Side-chain chemistry of a helical minibinder against a TolC family protein

The site on this bacterial TolC family protein posed a problem of mixed chemistry: its helices presented aliphatic and aromatic side chains interspersed with amides and charges. A binder had to bury the nonpolar groups without depriving the polar ones of partners. These binding outcomes, like the structures, were computational estimates, and none was measured.

Target sequence: LGYERSKLNKINAEITKQQTDINLQQNIYQSYTNAKAALLRFNASNKSVEASQKAYDFAAKRYEAGLSNTLDLITNQNNLLRTKLDRLNNQFDYIFRIKLLEFYKGQGIKL

Starting binder, a three-helix design of 63 residues: VFAAALRAILDDALDDLSDSDVNEEELDEEYDEAQEEFQSLLEYYLSNGGDVDDVTDALEELI

Folding the sequences together gives this model.
């Protein structure tokens, strides 16, 4: 009887430790997946800024040559600003997700 | 100054997460708070004549 209860207590403690280890691994994997998604969004927003930058540069050259008007220039400038602001939001999200991943990995690496 | 404020926002959010049992709802709340603080800091910086390209560089330094 005492042996059987002691064995059951030991098994329960091992199950509790295994569950804690599984939960940490799930948090690390989820954090990795979230960070990867954030990086993809940041990379996509970089391409949007590049396209908007090229459009603005072309609009600026047309304006300087007298081939277009101020409205065309300002429209392209506003679009470039919008894409840069979108990129900033995606960049902050990515940094947050990377720092969170590092935090969870630090919990797992403490050995 | 601006880069230091950005780091403080991130550090505060991570400290809050480390001090509690973190679940998905608490993580979302801390993220939303950190994002709101970032937006407020960004609006303040740009309203005072800050350049958006400098914000990009400051964010890159945090990685």
């Amino acid at each position: 009887l005492g042996y059987e209860r002691s064995k059951l207590n030991k098994i329960n403690a091992e199950i509790t430790k295994q569950q804690t280890d599984i939960n940490l691994q799930q948090n690390i994997y989820q954090s990795y997946t979230n960070a990867k998604a954030a990086l993809l969004r940041f990379n996509a927003s970089n391409k949007s800024v590049e396209a908007s930058q090229k459009a603005y540069d072309f609009a600026a050259k047309r304006y300087e040559a007298g081939l277009s008007n101020t409205l065309d220039l300002i429209t392209n400038q506003n679009n470039l600003l919008r894409t840069k602001l979108d990129r900033l939001n995606n960049q902050f999200d990515y940094i947050f997700r990377i720092k969170l991943l590092e935090f969870y990995k630090g919990q797992g690496i403490k050995l | 100054v601006f880069a230091a404020a950005l780091r403080a926002i991130l550090d505060d959010a991570l400290d809050d997460l480390s001090d509690s049992d973190v679940n998905e709802e608490e993580l979302d709340e801390e993220y939303d708070e950190a994002q709101e603080e970032f937006q407020s800091l960004l609006e303040y910086y740009l309203s005072n004549g800050g350049d958006v390209d400098d914000v990009t560089d400051a964010l890159e330094e945090l990685i």

A script chose the mutations, and each candidate was built from and compared with the incumbent, the best design up to that point.

1. Our model estimated that leucine 14 to glutamine, with valine 22 to methionine, diminished binding. In the first helix, binder Leu14 had rested against target Lys99 and Leu100, while Val22, in the loop, had grazed target Tyr104. No reliable pose emerged. A polar amide may have suited the nonpolar contact poorly, although the loop mutation could also have contributed.

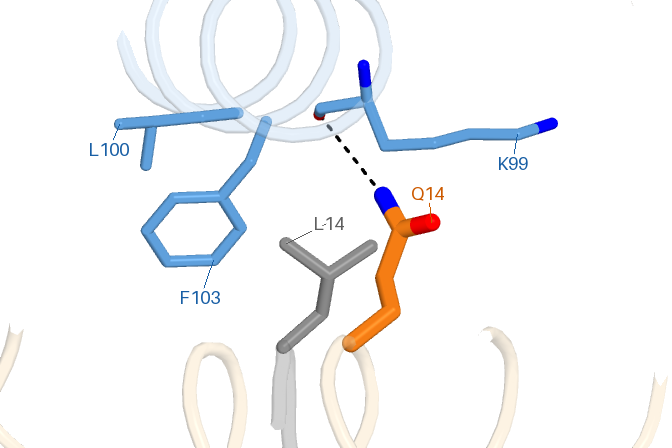
Leucine 14 to glutamine near target Lys99, Leu100 and Phe103, with the old side chain gray, the new one orange and target residues blue. Dashes in these pictures mark polar contacts in a single prediction; a bond that most other predictions lack is treated as absent in the text.

2. Relative to the incumbent, leucine 14 to asparagine, glutamine 35 to phenylalanine, phenylalanine 38 to methionine and isoleucine 63 to phenylalanine were predicted to disfavor complex formation strongly. Binder Phe38 had lain against target Leu88 and Phe92, and the terminal Ile63 against target Tyr94 and Ile95. The complex could not be placed with confidence, and no single cause was separable, though position 14 had again become polar.

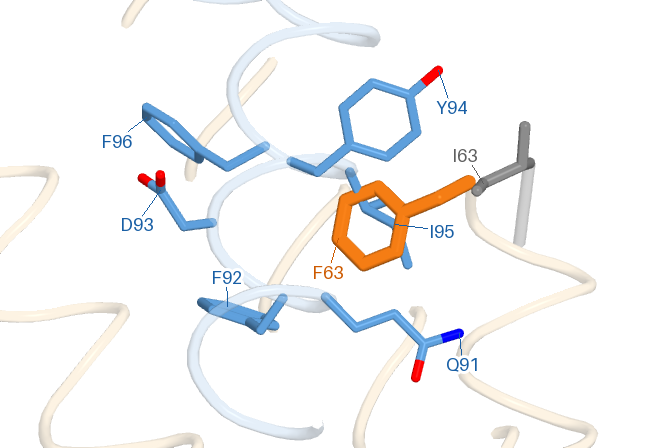
Isoleucine 63 to phenylalanine, overlaid on the earlier pose, near target Tyr94 and Ile95.

3. Serine 18 to alanine, leucine 27 to glutamine, threonine 56 to serine and alanine 58 to isoleucine together had a neutral influence on predicted binding. Binder position 27 exchanged packing on target Phe96 and Leu100 for a hydrogen bond to Tyr104. Binder Ser56 added a hydrogen bond to target Gln91, Ala18 still met target Phe103, and position 58 stayed out of steady contact. Gains and losses may have cancelled, and the incumbent stood.

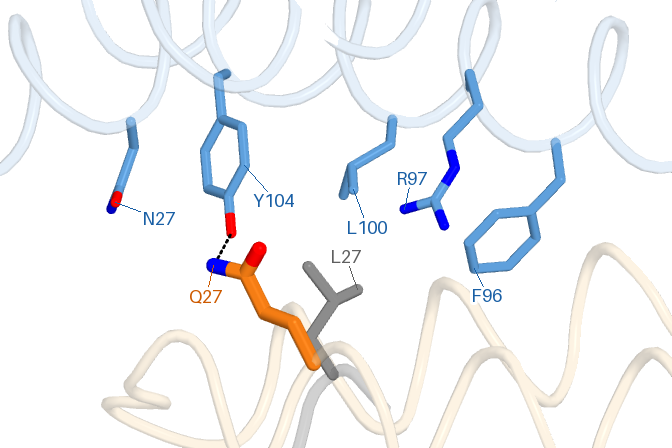
Leucine 27 to glutamine among target Phe96, Leu100 and Tyr104.

4. The candidate carrying leucine 10 to methionine, phenylalanine 38 to isoleucine, valine 52 to isoleucine and leucine 62 to glycine was probably a much worse binder, by prediction. It had no dependable pose. Binder Leu10 and Phe38 had both covered target Phe92, and Leu62 had covered target Ile95. Losing an aromatic ring or placing flexible glycine in a helix might have been responsible.

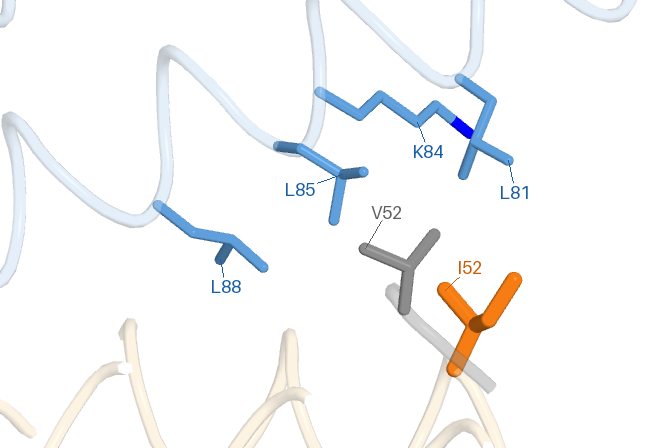
Valine 52 to isoleucine, superposed on the earlier pose, near target Leu81, Lys84, Leu85 and Leu88.

5. With tyrosine 31 to arginine and valine 52 to isoleucine, the binder's modelled hold became tighter. In the second helix, binder Arg31 replaced a hydrogen bond to target Asp93 with a salt bridge and still lay against Phe96, albeit near the like charge of target Arg97. In the third, binder Ile52 traded target Leu81 for Leu85 while keeping Lys84 and Leu88. Either charge pairing or the larger aliphatic group could have helped, and both mutations passed into the new incumbent.

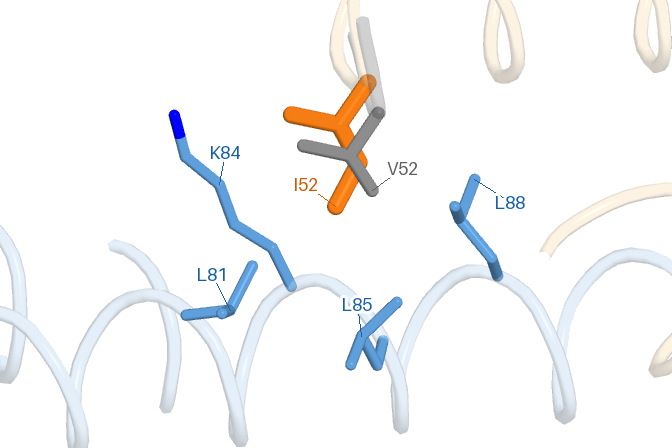
Valine 52 to isoleucine beside target Leu81, Lys84, Leu85 and Leu88.

6. The model estimated that leucine 17 to tryptophan and leucine 42 to tryptophan sharply diminished binding. Binder Trp17 reached target Leu100 and Phe103, and Trp42 left target Leu88 for Leu85 and a hydrogen bond to Asn89. The pose shifted, however, and binder Leu27 lost target Leu100. The large rings apparently made their contacts at the expense of the overall fit.

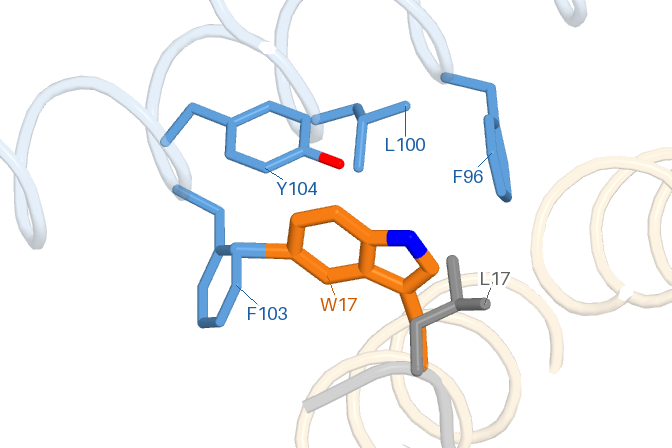
Leucine 17 to tryptophan near target Phe96, Leu100 and Phe103.

7. Against the incumbent, leucine 14 to methionine with serine 18 to alanine appeared to favor complex formation in the model. Binder Leu14 had by then packed only on target Lys99, whereas Met14 spanned Phe96, Lys99 and Leu100. Binder Ala18 kept target Phe103, and binder Leu10 and Ala34 gained target Phe92 and Phe96, respectively. Methionine's flexible nonpolar chain plausibly fitted where amides had not, while alanine may have steadied the helix. Both were carried forward.

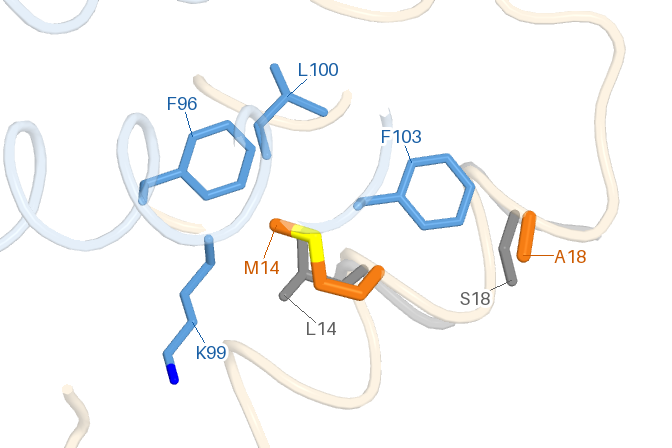
Leucine 14 to methionine and serine 18 to alanine against target Phe96, Lys99, Leu100 and Phe103.

8. Isoleucine 52 to glutamine and glutamate 60 to leucine, both in the third helix, disfavored predicted binding. Binder Gln52 lost target Leu85, while position 60 remained marginal to the interface. The salt bridge from binder Asp53 to target Lys84 and the backbone hydrogen bond from binder Thr56 to target Gln91 also disappeared. An amide among the target's leucines may have unseated this helix.

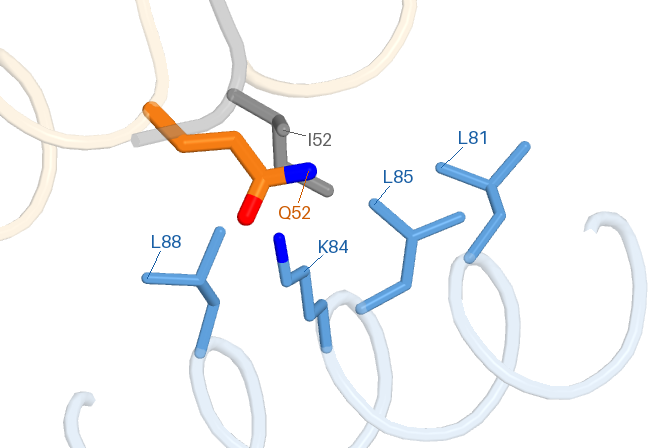
Isoleucine 52 to glutamine near target Lys84, Leu85 and Leu88.

9. Phenylalanine 38 to aspartate, paired with threonine 56 to serine, gave what was expected to be a far poorer binder. No credible pose was found. Because binder Ser56 had been tolerated in candidate 3, the likelier cause was Asp38, which substituted a carboxylate, costly to bury, for the ring covering target Leu88 and Phe92.

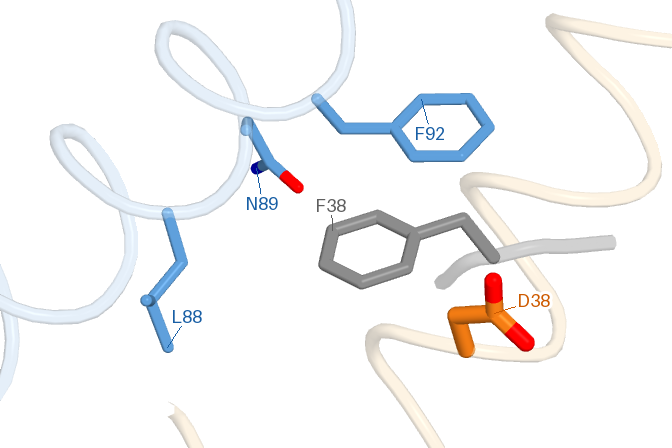
Phenylalanine 38 to aspartate, laid over the earlier pose, near target Leu88, Asn89 and Phe92.

10. After isoleucine 9 to threonine and leucine 42 to tyrosine, the computed hold on the target was much looser. Binder Ile9 had only brushed target Phe92, while Leu42 had packed against target Leu88. Without a trustworthy pose the cause remained uncertain, but an aromatic at position 42 had also accompanied the decline in candidate 6, suggesting limited room.

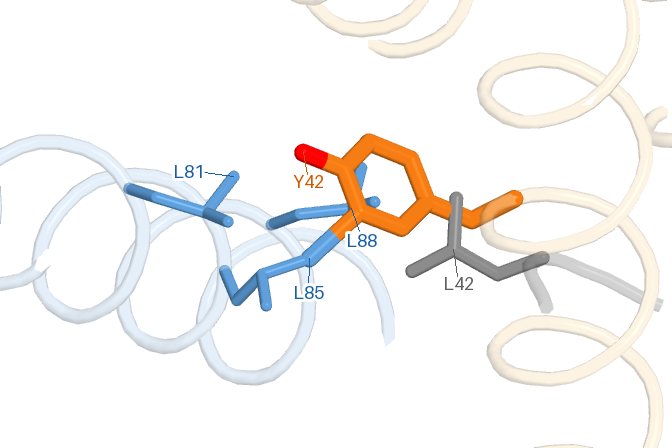
Leucine 42 to tyrosine near target Leu81, Leu85 and Leu88.

11. Our model estimated that leucine 17 to isoleucine, valine 22 to glycine, glutamate 24 to methionine and threonine 56 to serine boosted binding. Binder Ile17 settled against target Phe96 and Phe103, and Gly22 formed a backbone hydrogen bond to target Tyr104. Binder Met24 reached target Asn27, Gln30 and Tyr104, where glutamate had made no steady contact, and Ser56 added its hydrogen bond to target Gln91. The wider interface apparently outweighed some lost first-helix packing. All four entered the incumbent, with no individual credit assignable.

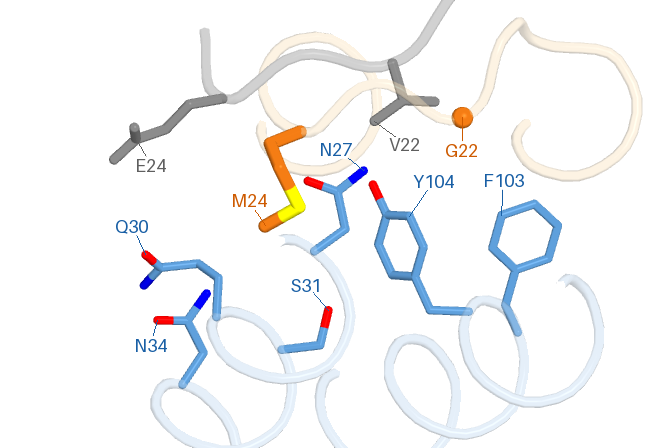
Glutamate 24 to methionine and valine 22 to glycine near target Asn27, Gln30 and Tyr104.

12. Compared with the incumbent, phenylalanine 38 to tyrosine and leucine 62 to proline were predicted to disfavor complex formation markedly. Binder Tyr38 preserved the ring's packing and hydrogen-bonded to the backbone of target Leu88. Binder Pro62, however, lost target Ile95, as did its neighbor Ile63, and binder Gln35 lost a hydrogen bond to the backbone of target Asn89. Proline probably distorted the helix end, though the added hydroxyl could not be cleared.

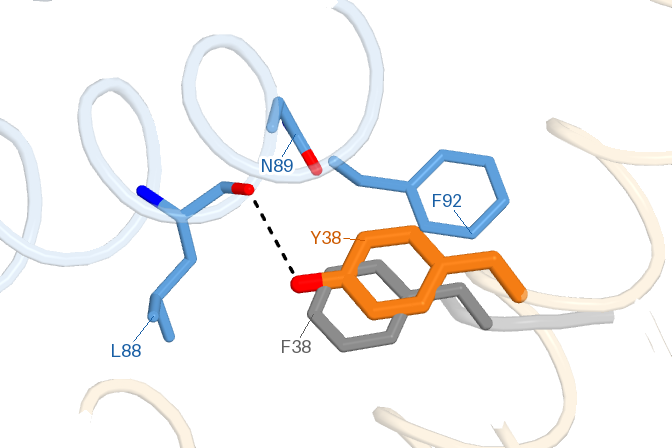
Phenylalanine 38 to tyrosine beside target Leu88, Asn89 and Phe92.

13. Leucine 10 to tyrosine and leucine 27 to alanine, both within the binding region, favored predicted binding. Binder Tyr10 retained target Phe96 and Lys99, extended to Phe92 and Ile95, and hydrogen-bonded to the Phe92 backbone. Binder Ala27 gave up most of leucine's contact, but Met14 gained target Leu100 and Phe103. Tyrosine seemed suited to a nonpolar patch with an accessible backbone group, and alanine may have made room. This pair became part of the incumbent.

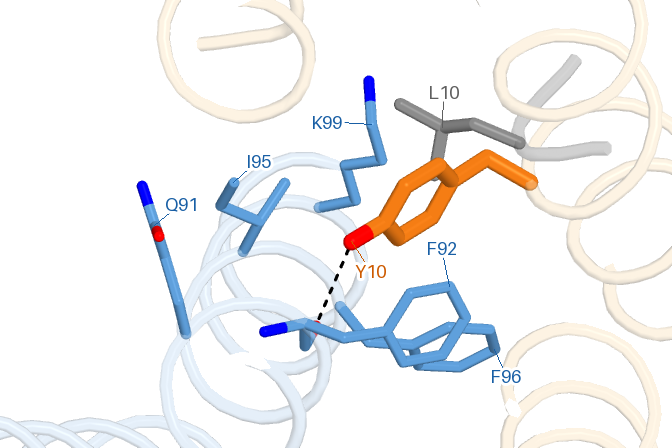
Leucine 10 to tyrosine among target Phe92, Ile95, Phe96 and Lys99.

14. The candidate with isoleucine 17 to arginine and aspartate 21 to glutamate was modelled as a substantially worse binder. Binder Arg17 hydrogen-bonded to target Tyr104 but left Phe96, and Glu21 lacked aspartate's backbone hydrogen bond to target Gln107. Binder Ile9 and Tyr10 both lost target Phe92. A charge on this nonpolar face, or the altered loop, may have displaced the first helix.

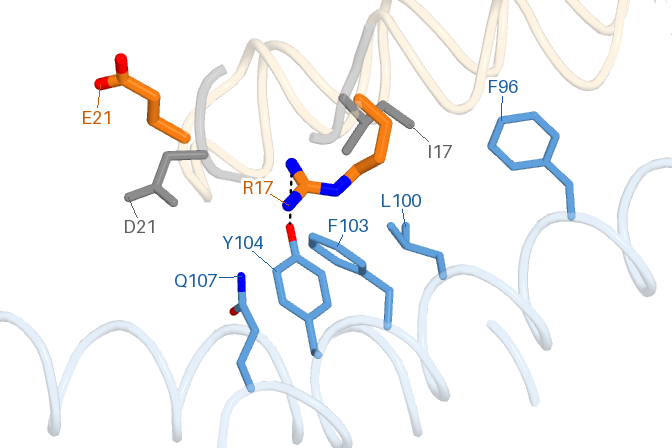
Isoleucine 17 to arginine and aspartate 21 to glutamate near target Phe96, Phe103, Tyr104 and Gln107.

15. With isoleucine 9 to methionine and phenylalanine 38 to tryptophan, the predicted hold was considerably looser. Both binder residues kept their packing partners, and Trp38 added a hydrogen bond to target Asn89. Yet binder Leu6 and Tyr10 lost target Phe92, including the tyrosine's hydrogen bond. The larger ring may have crowded these neighbors away.

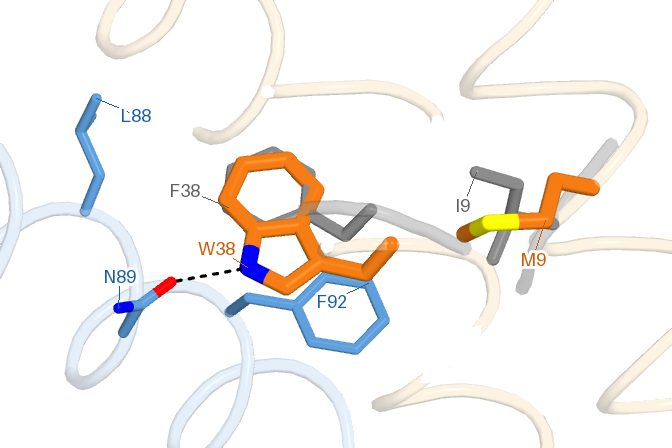
Phenylalanine 38 to tryptophan and isoleucine 9 to methionine near target Leu88, Asn89 and Phe92.

16. By the model's estimate, glycine 22 to threonine and leucine 62 to phenylalanine greatly diminished binding. Binder Thr22 touched target Phe103 and Gln107, and Phe62 touched target Ile95, but the backbone hydrogen bonds from these positions to target Tyr104 and Lys99, respectively, were gone. Binder Ile9 and Tyr10 again lost target Phe92. The new packing apparently did not repay these losses.

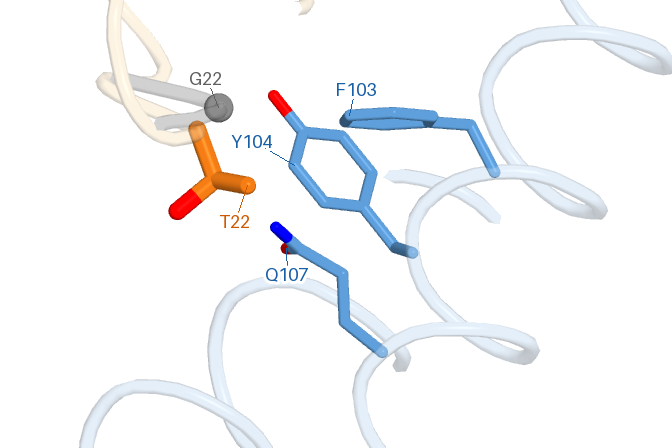
Glycine 22 to threonine beside target Phe103, Tyr104 and Gln107.

17. Relative to the incumbent, arginine 31 to tyrosine with serine 56 to asparagine was computed to disfavor complex formation severely. No convincing pose remained. The reversion removed the salt bridge to target Asp93, and binder Asn56 put a larger group where serine had bonded to target Gln91. Since Tyr31 had permitted a pose in the starting binder, asparagine or the changed surroundings probably contributed.

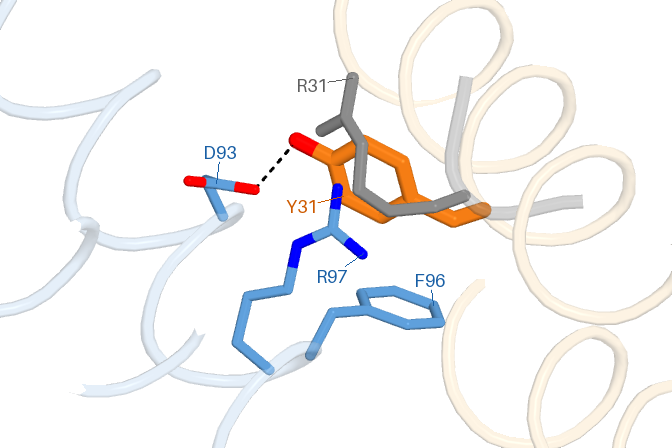
Arginine 31 to tyrosine near target Asp93, Phe96 and Arg97.

18. Asparagine 23 to leucine and valine 55 to aspartate strongly disfavored predicted binding. The pose was again unresolved. Binder Asn23, in the loop, had scarcely reached target Tyr104, whereas Val55 had packed on target Leu88. A charge against that leucine was the more plausible cause, although an effect on the loop was not excluded.

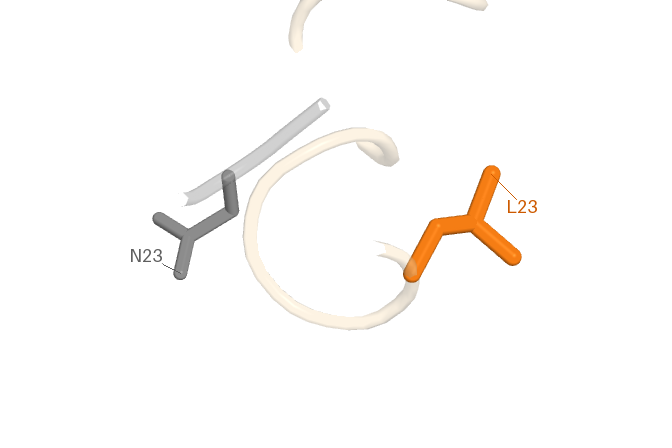
Asparagine 23 to leucine, placed on the earlier pose, with no target residue close enough to be drawn.

Candidate 13 was the best design overall, with a confidently modelled interface and far better predicted binding than the start. It combined the mutations of candidates 5, 7, 11 and 13.

Final sequence: VFAAALRAIYDDAMDDIADSDGNMEEADEERDEAQEEFQSLLEYYLSNGGDIDDVSDALEELI

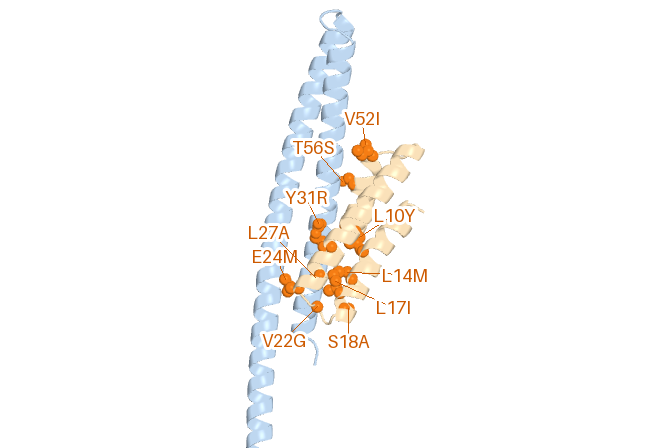
The final complex, with the target pale blue, the binder pale orange and the side chains that differ from the start as orange spheres.

The predictions favored close nonpolar coverage of target Leu88, Phe92, Ile95, Phe96, Leu100 and Phe103, although mutations always came in groups, so individual preferences remained inferences. On the binder, the favored aromatics were Tyr10, which combined packing with a hydrogen bond to the target backbone, and Phe38. Moderate nonpolar side chains served at Met14, Ile17, Leu42, Ile52, Val55, Leu59 and Ile63, with Met24 extending the interface and alanine sufficient at 18 and 27. Polar groups were favored where they had partners: binder Asp28, Arg31 and Asp53 opposite target Arg97, Asp93 and Lys84, respectively, and binder Ser56 at target Gln91. Binder Asp21, Gly22 and Leu62 supported backbone hydrogen bonds.

The predictions argued against amides or charges at binder positions 14, 17, 38, 52 and 55, oversized rings at 17, 38 and 42, and glycine, proline or phenylalanine at 62. They also gave little reward for a new hydrogen bond when it came with the loss of established packing around target Phe92 or Ile95.